Nanobody substitutions against a phosphopantetheinyl transferase domain from Daldinia, worked through one candidate at a time

The chemical problem here is a mixed surface. The target is a 4'-phosphopantetheinyl transferase domain-containing protein from the fungus Daldinia, and the nanobody sits over a helix that shows greasy side chains (Leu116, Ala117, Leu120) beside polar and charged ones (Glu113, Ser119, Arg121, Lys123). Strand residues such as Thr111, Val153, Ile155 and Tyr165 lie alongside. A binder has to cover the greasy part without stranding the charges. Everything below, structures and outcomes alike, was computed; nothing was measured in an assay.

Target sequence: MTPLRKFPFSFGVGTDICRIPRIYKFLTKDRGVKFVRRVLTQEEINAVRASSRVLEPVFIESSKPSNVNDEKEDPAILDAARFMAGRWAAKEAVIKACNIYRVTFHDIIITYEHQLAKSLRSKGSPSHPIADQNPSSSDSQEIEKPRQTSPPVAIIKGHGAEDMYGRLSISHDGDYAVATCVTFWGEPGS

Starting nanobody sequence: QVQLQESGGGLVQAGGSLRLSCTYSGQISFNMAVGWFRQAPGKERETVATILVFFGSTQYADAVKGRFTISRDNAKDTVYLEMNSLKPEDTAVYYCASLTVNVGTVKVKNWGQGTQVTVSS

In silico complex, binder last:
């Protein structure tokens, strides 16, 4: 019989499940924008609004159902609620995975490889008469037609130490969003 | 923290090829990139190519697209710049750098010392 080997890495696992109707109620109140800003960082809001219209009903539309408790749901707000429930579940999963560290929603940026690559291109854009059109053809297509081919990842602010990161999976079914996070906080042998 | 060491520079004739290597040490995160940059005399330092070392996504400056290839070998903690069809205007000091990439921002963390590439006509 072989005893278990000491696991050489410290990592955490977290999961969370979030009801979409709960998030819908937050988005249909006068404080929908405040709720989005509570959950998402400004960088995340900017990235989502640059690539999708999913949050536009919360930021731009002023009209709301007259009775949100019993009225027919607004499909555009429901789509925003579905998206935000996924992000809520993902951030809660990150927090649970980092249980030995104090982590808040605004310490967490959820992103994708494509968005990191876009940020890298923007910083390094050369001065060129046609500079915005010569990435590789696959990269060009991904930018013009945003794709969710890679899993989401979390960047977790280190507050004076190096940033941490987590791998995420987010799924939706019916009234629920669920997320799972595996983090790797770098100190072996805990 | 990440330290970088370039190698592979030299003198080459126009139309020739050269491979630069950048070996890095230290802890790697999924949002780390390595970039090749170059600076010709009297000019500003410019980006040549970058790679997200964990994911493999690459980016190239327009002037080198189709001629240069950036790649990685994670077993050796090394990023390569394969330079083909070299032109005299590619003459510069080439620098390797480590970058931290966040949504909407990129920061250079460390620079290498640079390696001279000279392309003669």
């Amino acid at each position: 019989m072989t005893p278990l080997r000491k696991f050489p890495f410290s990592f955490g696992v977290g999961t969370d499940i979030c009801r979409i109707p709960r998030i819908y109620k937050f988005l249909t109140k006068d404080r929908g924008v405040k709720f989005v800003r509570r959950v998402l960082t400004q960088e995340e809001i900017n990235a989502v609004r640059a690539s999708s219209r999913v949050l536009e009903p919360v930021f731009i539309e002023s009209s709301k159902p007259s009775n949100v408790n019993d009225e027919k749901e607004d499909p555009a707000i429901l789509d925003a609620a579905r998206f935000m429930a996924g992000r809520w579940a993902a951030k809660e999963a990150v927090i649970k995975a980092c249980n030995i560290y104090r982590v808040t929603f605004h310490d967490i940026i959820i992103t994708y490889e494509h968005q990191l690559a876009k940020s890298l291109r923007s910083k390094g854009s050369p001065s060129h008469p046609i500079a915005d059109q010569n990435p590789s053809s696959s990269d060009s297509q991904e930018i013009e037609k945003p794709r969710q081919t890679s899993p989401p990842v979390a960047i977790i602010k280190g507050h004076g130490a190096e940033d941490m990161y987590g791998r995420l999976s987010i799924s939706h079914d019916g009234d629920y969003a669920v997320a799972t996070c595996v983090t790797f906080w770098g100190e072996p042998g805990s | 923290q990440v330290q970088l060491q370039e190698s592979g520079g030299g003198l080459v004739q126009a139309g020739g090829s050269l491979r630069l290597s950048c070996t890095y040490s230290g802890q790697i995160s999924f949002n780390m990139a390595v970039g090749w940059f170059r600076q010709a005399p009297g000019k500003e330092r410019e980006t040549v190519a970058t790679i997200l070392v964990f994911f493999g996504s690459t980016q190239y400056a327009d002037a080198v697209k189709g001629r240069f290839t950036i790649s990685r070998d994670n077993a050796k903690d090394t990023v390569y710049l394969e330079m083909n069809s070299l032109k005299p205007e590619d003459t510069a000091v080439y620098y390797c750098a480590s970058l931290t990439v966040n949504v909407g921002t990129v920061k250079v963390k460390n620079w290498g010392q640079g390696t001279q590439v000279t392309v003669s006509s």

Residues are numbered sequentially along each chain, not in an antibody scheme. In the starting model, CDR1 reached Tyr165, Val153 and Ile155, CDR2 lay over the helix, and CDR3 ran along its edge, with Lys109 in a salt bridge to the target's Glu162. This design was the first current lead.

The first candidate combined L52Y, F54A and V103T. In the lead, Leu52 in CDR2 sat against the target's Leu116, Ala117 and Leu120, Phe54 in CDR2 made only light contact with Arg167, and Val103 in CDR3 rested on Thr111. The three substitutions together were predicted to make the binder hold the target far worse, so the lead stayed as it was. The model gave no reliable placement for the new side chains. One plausible reason is that Tyr52 was too bulky and too polar for a spot where Leu had met greasy neighbors, but the three changes can't be separated here.

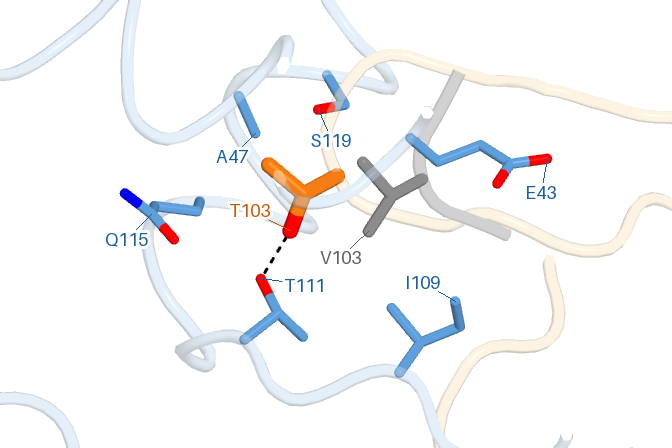
Close-up of V103T, with the old side chain in gray, the new one in orange and target residues including Glu43, Ala47, Ile109 and Thr111 in blue. These views use one predicted model apiece and draw its polar contacts as dashes; some don't hold up in repeat predictions, and the text doesn't count them.

The next candidate carried F30P, L52A and Q59H. Phe30 in CDR1 had lain against Val153 and Tyr165, and Leu52 against its helix patch. Gln59, at the end of CDR2, had used its side chain to hydrogen-bond the backbone of Arg121. F30P, L52A and Q59H in the binder: predicted to weaken binding to the target. The lead was kept. No dependable pose came out, so the new contacts are unknown. Pro and Ala both offer less greasy surface than the Phe and Leu they replaced, which may have contributed.

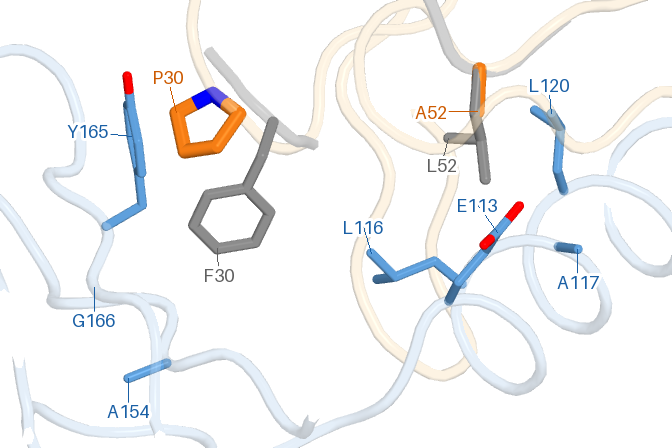
Close-up of F30P and L52A, the variant laid onto the earlier design's pose, with target residues including Glu113, Leu116, Leu120 and Tyr165.

Another triple followed: F54Y, V103K and G104I. Phe54 and Val103 had the light contacts already described, to Arg167 and Thr111. Gly104, next along CDR3, hydrogen-bonded Ser119 through its own backbone. Incorporating the three was predicted to reduce affinity sharply, and the lead did not change. The interface could not be modeled with confidence. Ile104 put a bulky side chain where there had been none, a likely source of crowding, though this set alone can't show which substitution mattered.

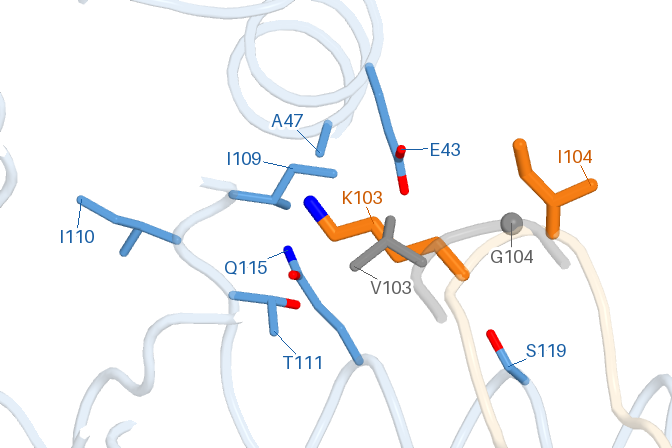
Close-up of V103K and G104I, with target residues including Glu43, Ala47, Thr111 and Ser119.

G104H was then tried alone, which makes it more informative. It replaced the same CDR3 glycine, whose backbone met Ser119. With His introduced there, binding to the target was expected to weaken, and the lead was retained. Where the His would sit was not resolved. Since a backbone hydrogen bond doesn't depend on the side chain's identity, the likelier trouble is the added bulk.

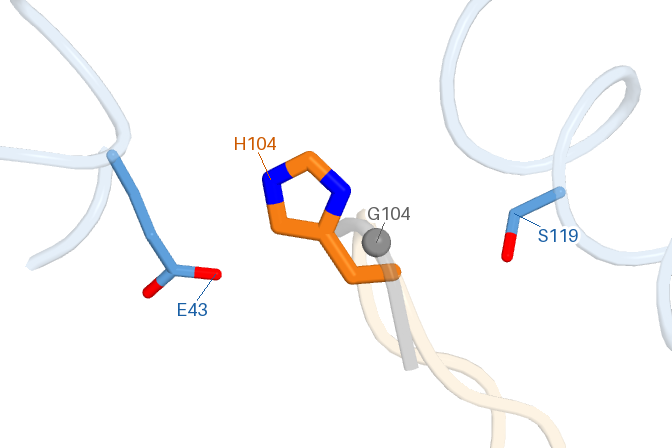
Close-up of G104H, with target residues Glu43 and Ser119.

The next candidate joined Q27L, G104D and V106S. Gln27 in CDR1 only grazed the target's Gly186, Gly104 made its usual backbone contact with Ser119, and Val106 in CDR3 nestled against Leu120 and Lys123. In the Q27L, G104D, V106S variant, the binder's predicted hold on the target was much weaker, so the lead remained. The modeled contacts were too uncertain to read. Asp104 again added a side chain at the glycine position, and that could be part of the cause, but Ser106 also gave up greasy surface.

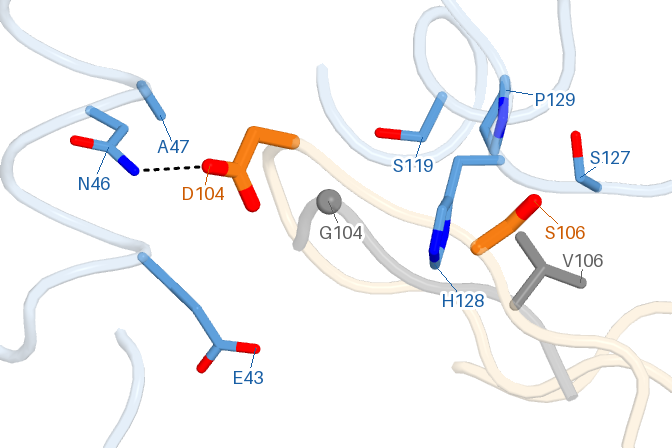
Close-up of V106S and G104D, with target residues including Glu43, Ala47, Ser119 and His128.

Then came T50I with Q59Y. Thr50 in CDR2 touched Leu120, while Gln59 held the backbone of Arg121 and lay along that residue's side chain. What was modeled here was a greasier residue at 50 and an aromatic one at 59, and the pair appeared to impair binding to the target. The lead was unchanged. The new side chains had no settled position. Tyr lacks the amide group of Gln, so the bond to Arg121 may have been lost; whether T50I helped or hurt is unknown.

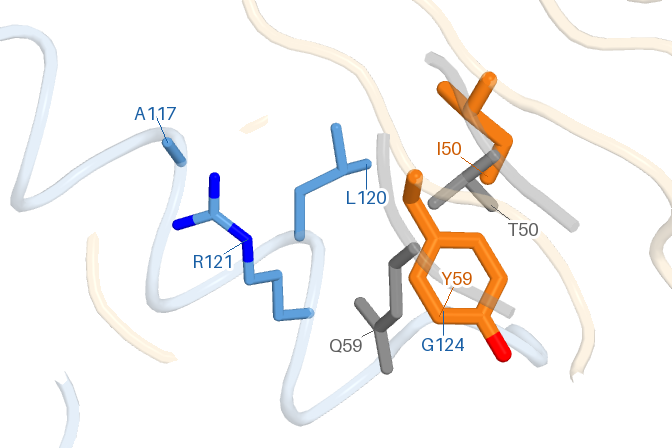
Close-up of Q59Y and T50I, with target residues Ala117, Leu120, Arg121 and Gly124.

L52S tested CDR2's Leu52 by itself. This was the side chain resting on Leu116, Ala117 and Leu120. The substitution was predicted to make the nanobody bind the target far worse, and the lead stood. No credible pose was found for Ser52. The inference is simple: Ser is small and polar, and poorly suited to replace Leu against greasy neighbors.

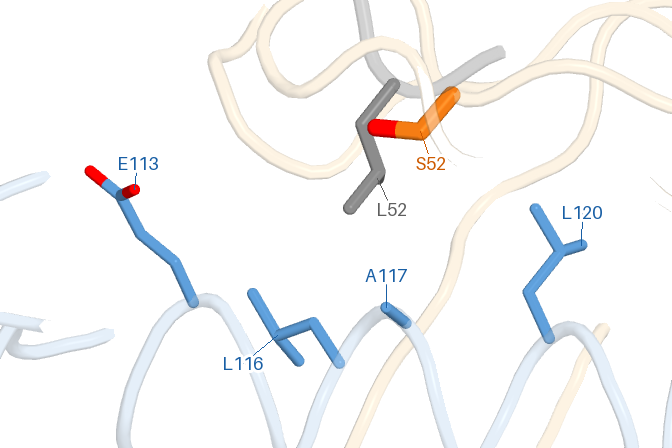
Close-up of L52S, with target residues Glu113, Leu116, Ala117 and Leu120.

F54Y was next, also alone. Phe54 had scarcely met Arg167. F54Y in the binder: predicted to strengthen binding to the target, and it became the current lead. Tyr54 hydrogen-bonded Arg167 and lay against it, and Asn31 in CDR1 picked up contact with Tyr165. The likely reason is that Tyr keeps the aromatic ring of Phe and adds a hydroxyl that can pair with a charged Arg. The same substitution had been present in the earlier losing triple with V103K and G104I, so a useful change can be hidden by its company.

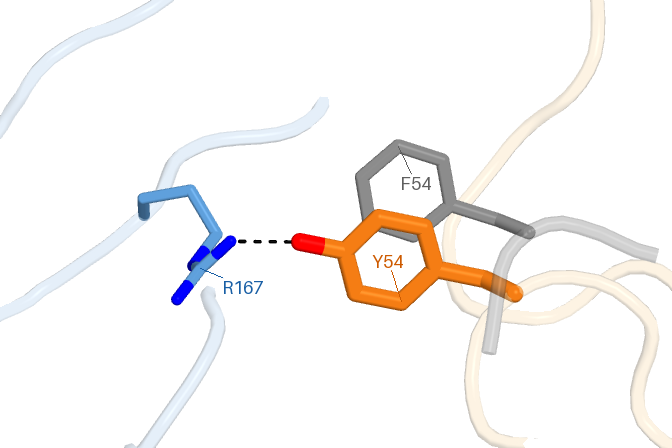
Close-up of F54Y, with target residue Arg167.

On this new lead, G104I was tried by itself. Gly104 still made its backbone hydrogen bond to Ser119. Incorporating Ile was predicted to reduce affinity by a large margin, and the F54Y lead was kept. The model did not commit to a placement for Ile104. As with His, extra bulk at this glycine is the simplest explanation. It also shows that G104I was enough to sink the earlier triple without any help from V103K.

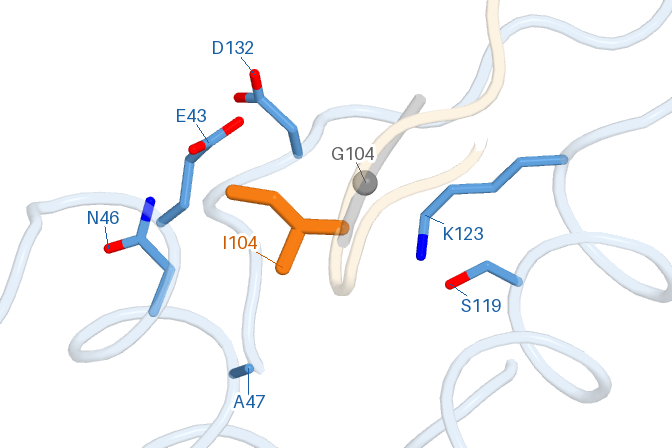
Close-up of G104I, with target residues including Glu43, Ala47, Ser119 and Lys123.

The next candidate paired S57K with V103N. Ser57 in CDR2 hydrogen-bonded Glu113, partly through its own backbone, and Val103 in this lead leaned on Glu43. With both introduced, binding to the target was expected to weaken greatly, so the lead carried on. No new contacts could be trusted. Lys57 should have suited the charge of Glu113, so charge alone doesn't explain the loss. Asn103 was more polar than Val, which may have counted against it, but the two were never separated.

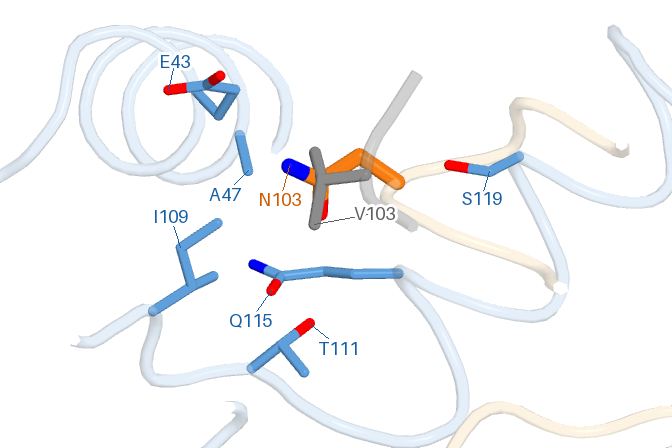
Close-up of V103N, the variant laid onto the earlier design's pose, with target residues including Glu43, Ala47, Ile109 and Thr111.

V108I changed a CDR3 residue that had no steady contact with the target. In the V108I variant, the predicted hold on the target was essentially unchanged, and the lead was not replaced. Ile108 made no lasting contact either, although Phe55 in CDR2 now touched Ser150. A similar greasy residue away from the interface would be expected to matter little.

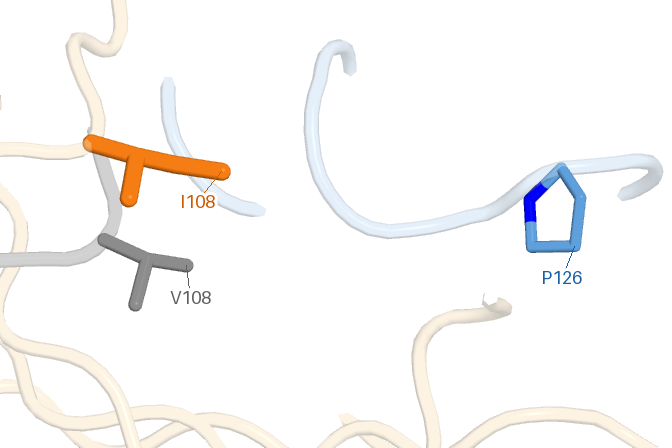
Close-up of V108I, with target residue Pro126.

L52Y then came back, this time with T105S and V108F. Leu52 still covered Leu116, Ala117 and Leu120, Thr105 in CDR3 lightly met Ser119 and Lys123, and Val108 remained out of contact. What was modeled appeared to impair binding to the target severely, and the lead held. The pose was again unreliable. Tyr's size and hydroxyl may not suit the Leu52 site, though Phe108 was also a large change.

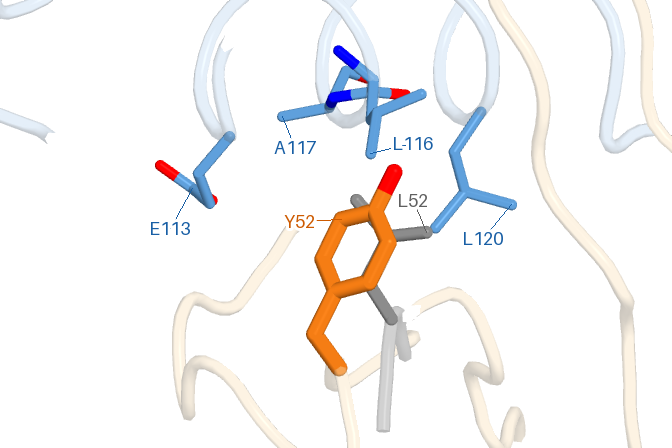
Close-up of L52Y, with target residues Glu113, Leu116, Ala117 and Leu120.

L99I swapped one greasy residue for another at the start of CDR3, where Leu99 had only brushed Leu120. The substitution was predicted to make the nanobody bind the target no differently, so the lead stayed. Ile99 did sit more firmly against Leu120, but that gave no visible benefit, perhaps because the two side chains are so alike in size and polarity.

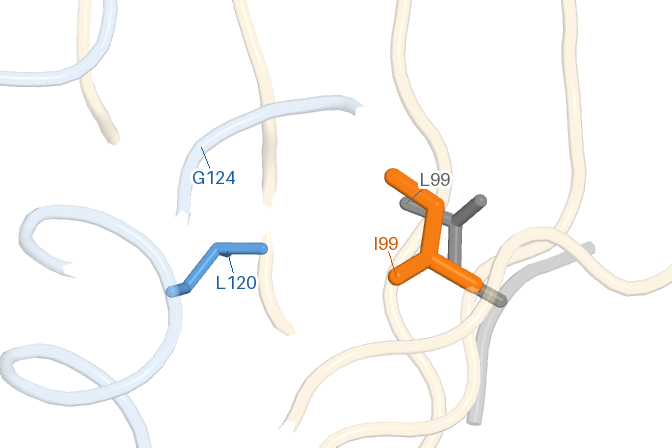
Close-up of L99I, with target residues Leu120 and Gly124.

The following candidate combined V103I and T105S. Val103 touched Glu43, and Thr105 made its slight contacts with Ser119 and Lys123. V103I and T105S in the binder: predicted to strengthen binding to the target, and the pair became the current lead. The pose shifted, and Ile103 now reached Glu43, Glu44, Ala47, Ile109 and Thr111, while Ser105 touched what Thr105 had. Ile's larger greasy side chain probably filled that space better than Val, but no variant separated the two substitutions.

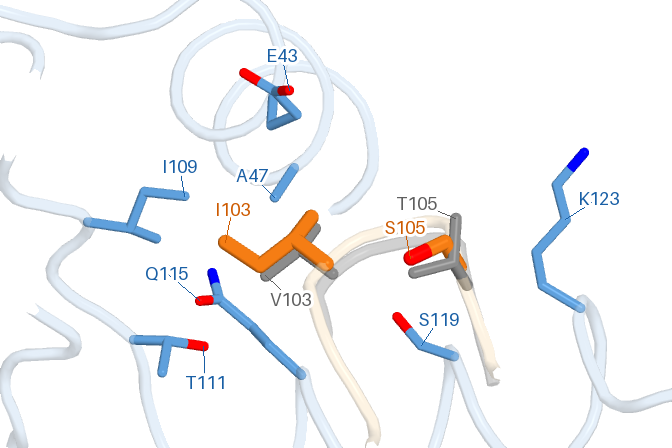
Close-up of V103I and T105S, with target residues including Glu43, Ala47, Ile109, Thr111 and Ser119.

Another candidate brought together F55V, T100S and N102L. Phe55 in CDR2 lay against Glu113 and Val153, Thr100 in CDR3 had no steady contact, and Asn102 hydrogen-bonded Ser119 through its backbone. Incorporating all three was predicted to boost affinity, and this became the lead. The pose moved again. Val55 kept Glu113 but lost Val153, Ser100 hydrogen-bonded Asp163, and Leu102 kept the backbone bond while adding contact with Ile155. In CDR1, Ser29 and Asn31 turned from Tyr165 toward Asp163, Phe30 gained Glu113, and Ala33 lost Leu120. Leu102 meeting a greasy Ile is a sensible gain, but the three share the credit.

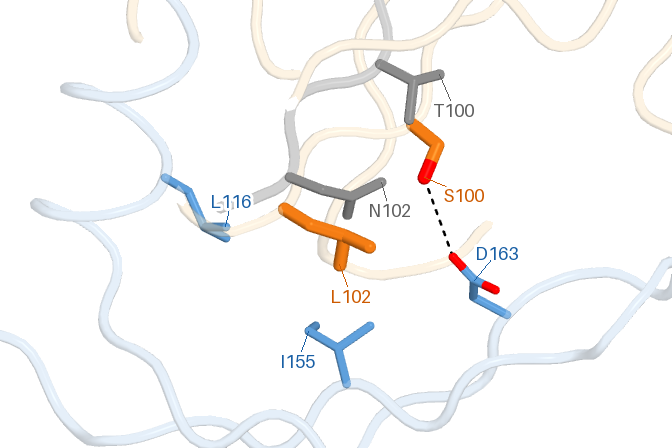
Close-up of N102L and T100S, with target residues Leu116, Ile155 and Asp163.

That last lead was the best design overall, carrying F54Y, F55V, T100S, N102L, V103I and T105S. It was predicted to bind far better than the start, with moderate confidence in its modeled interface.

Final nanobody sequence: QVQLQESGGGLVQAGGSLRLSCTYSGQISFNMAVGWFRQAPGKERETVATILVYVGSTQYADAVKGRFTISRDNAKDTVYLEMNSLKPEDTAVYYCASLSVLIGSVKVKNWGQGTQVTVSS

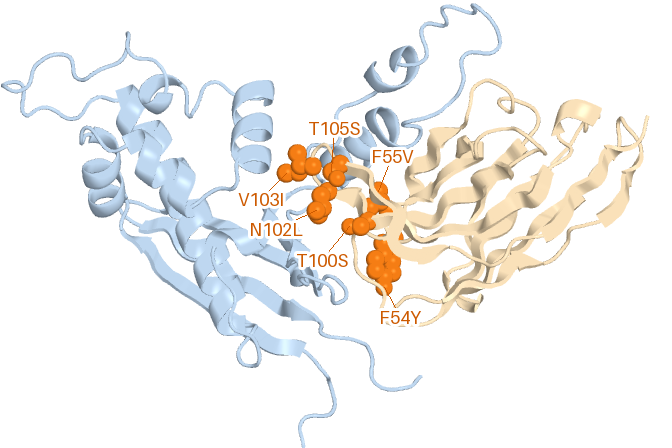
The whole final complex, with the target in pale blue, the binder in pale orange and the side chains that differ from the start as orange spheres.

What does this target want from a binder? The predictions favor a greasy, mid-sized side chain at position 52 over Leu116, Ala117 and Leu120: Ser failed there alone, and Ala and Tyr appeared only in losing combinations. They favor Gly at 104, where His and Ile each failed alone and Asp failed in company. Tyr at 54 has the clearest support among the gains, although in the final model it rested on Tyr165 rather than bonding Arg167. Ile at 103 looks well matched to the space around Ala47, Ile109 and Thr111, while Thr, Lys and Asn there came only in losing sets.

With less certainty, the predictions favor keeping Phe30 as a broad aromatic contact and Gln59 beside Arg121, a greasy residue at 102 facing Ile155, and small polar residues at 29, 31 and 100 near Asp163. Positions 99 and 108 tolerated Ile with little effect. The things to avoid are bulk at 104 and polar or undersized replacements at 52.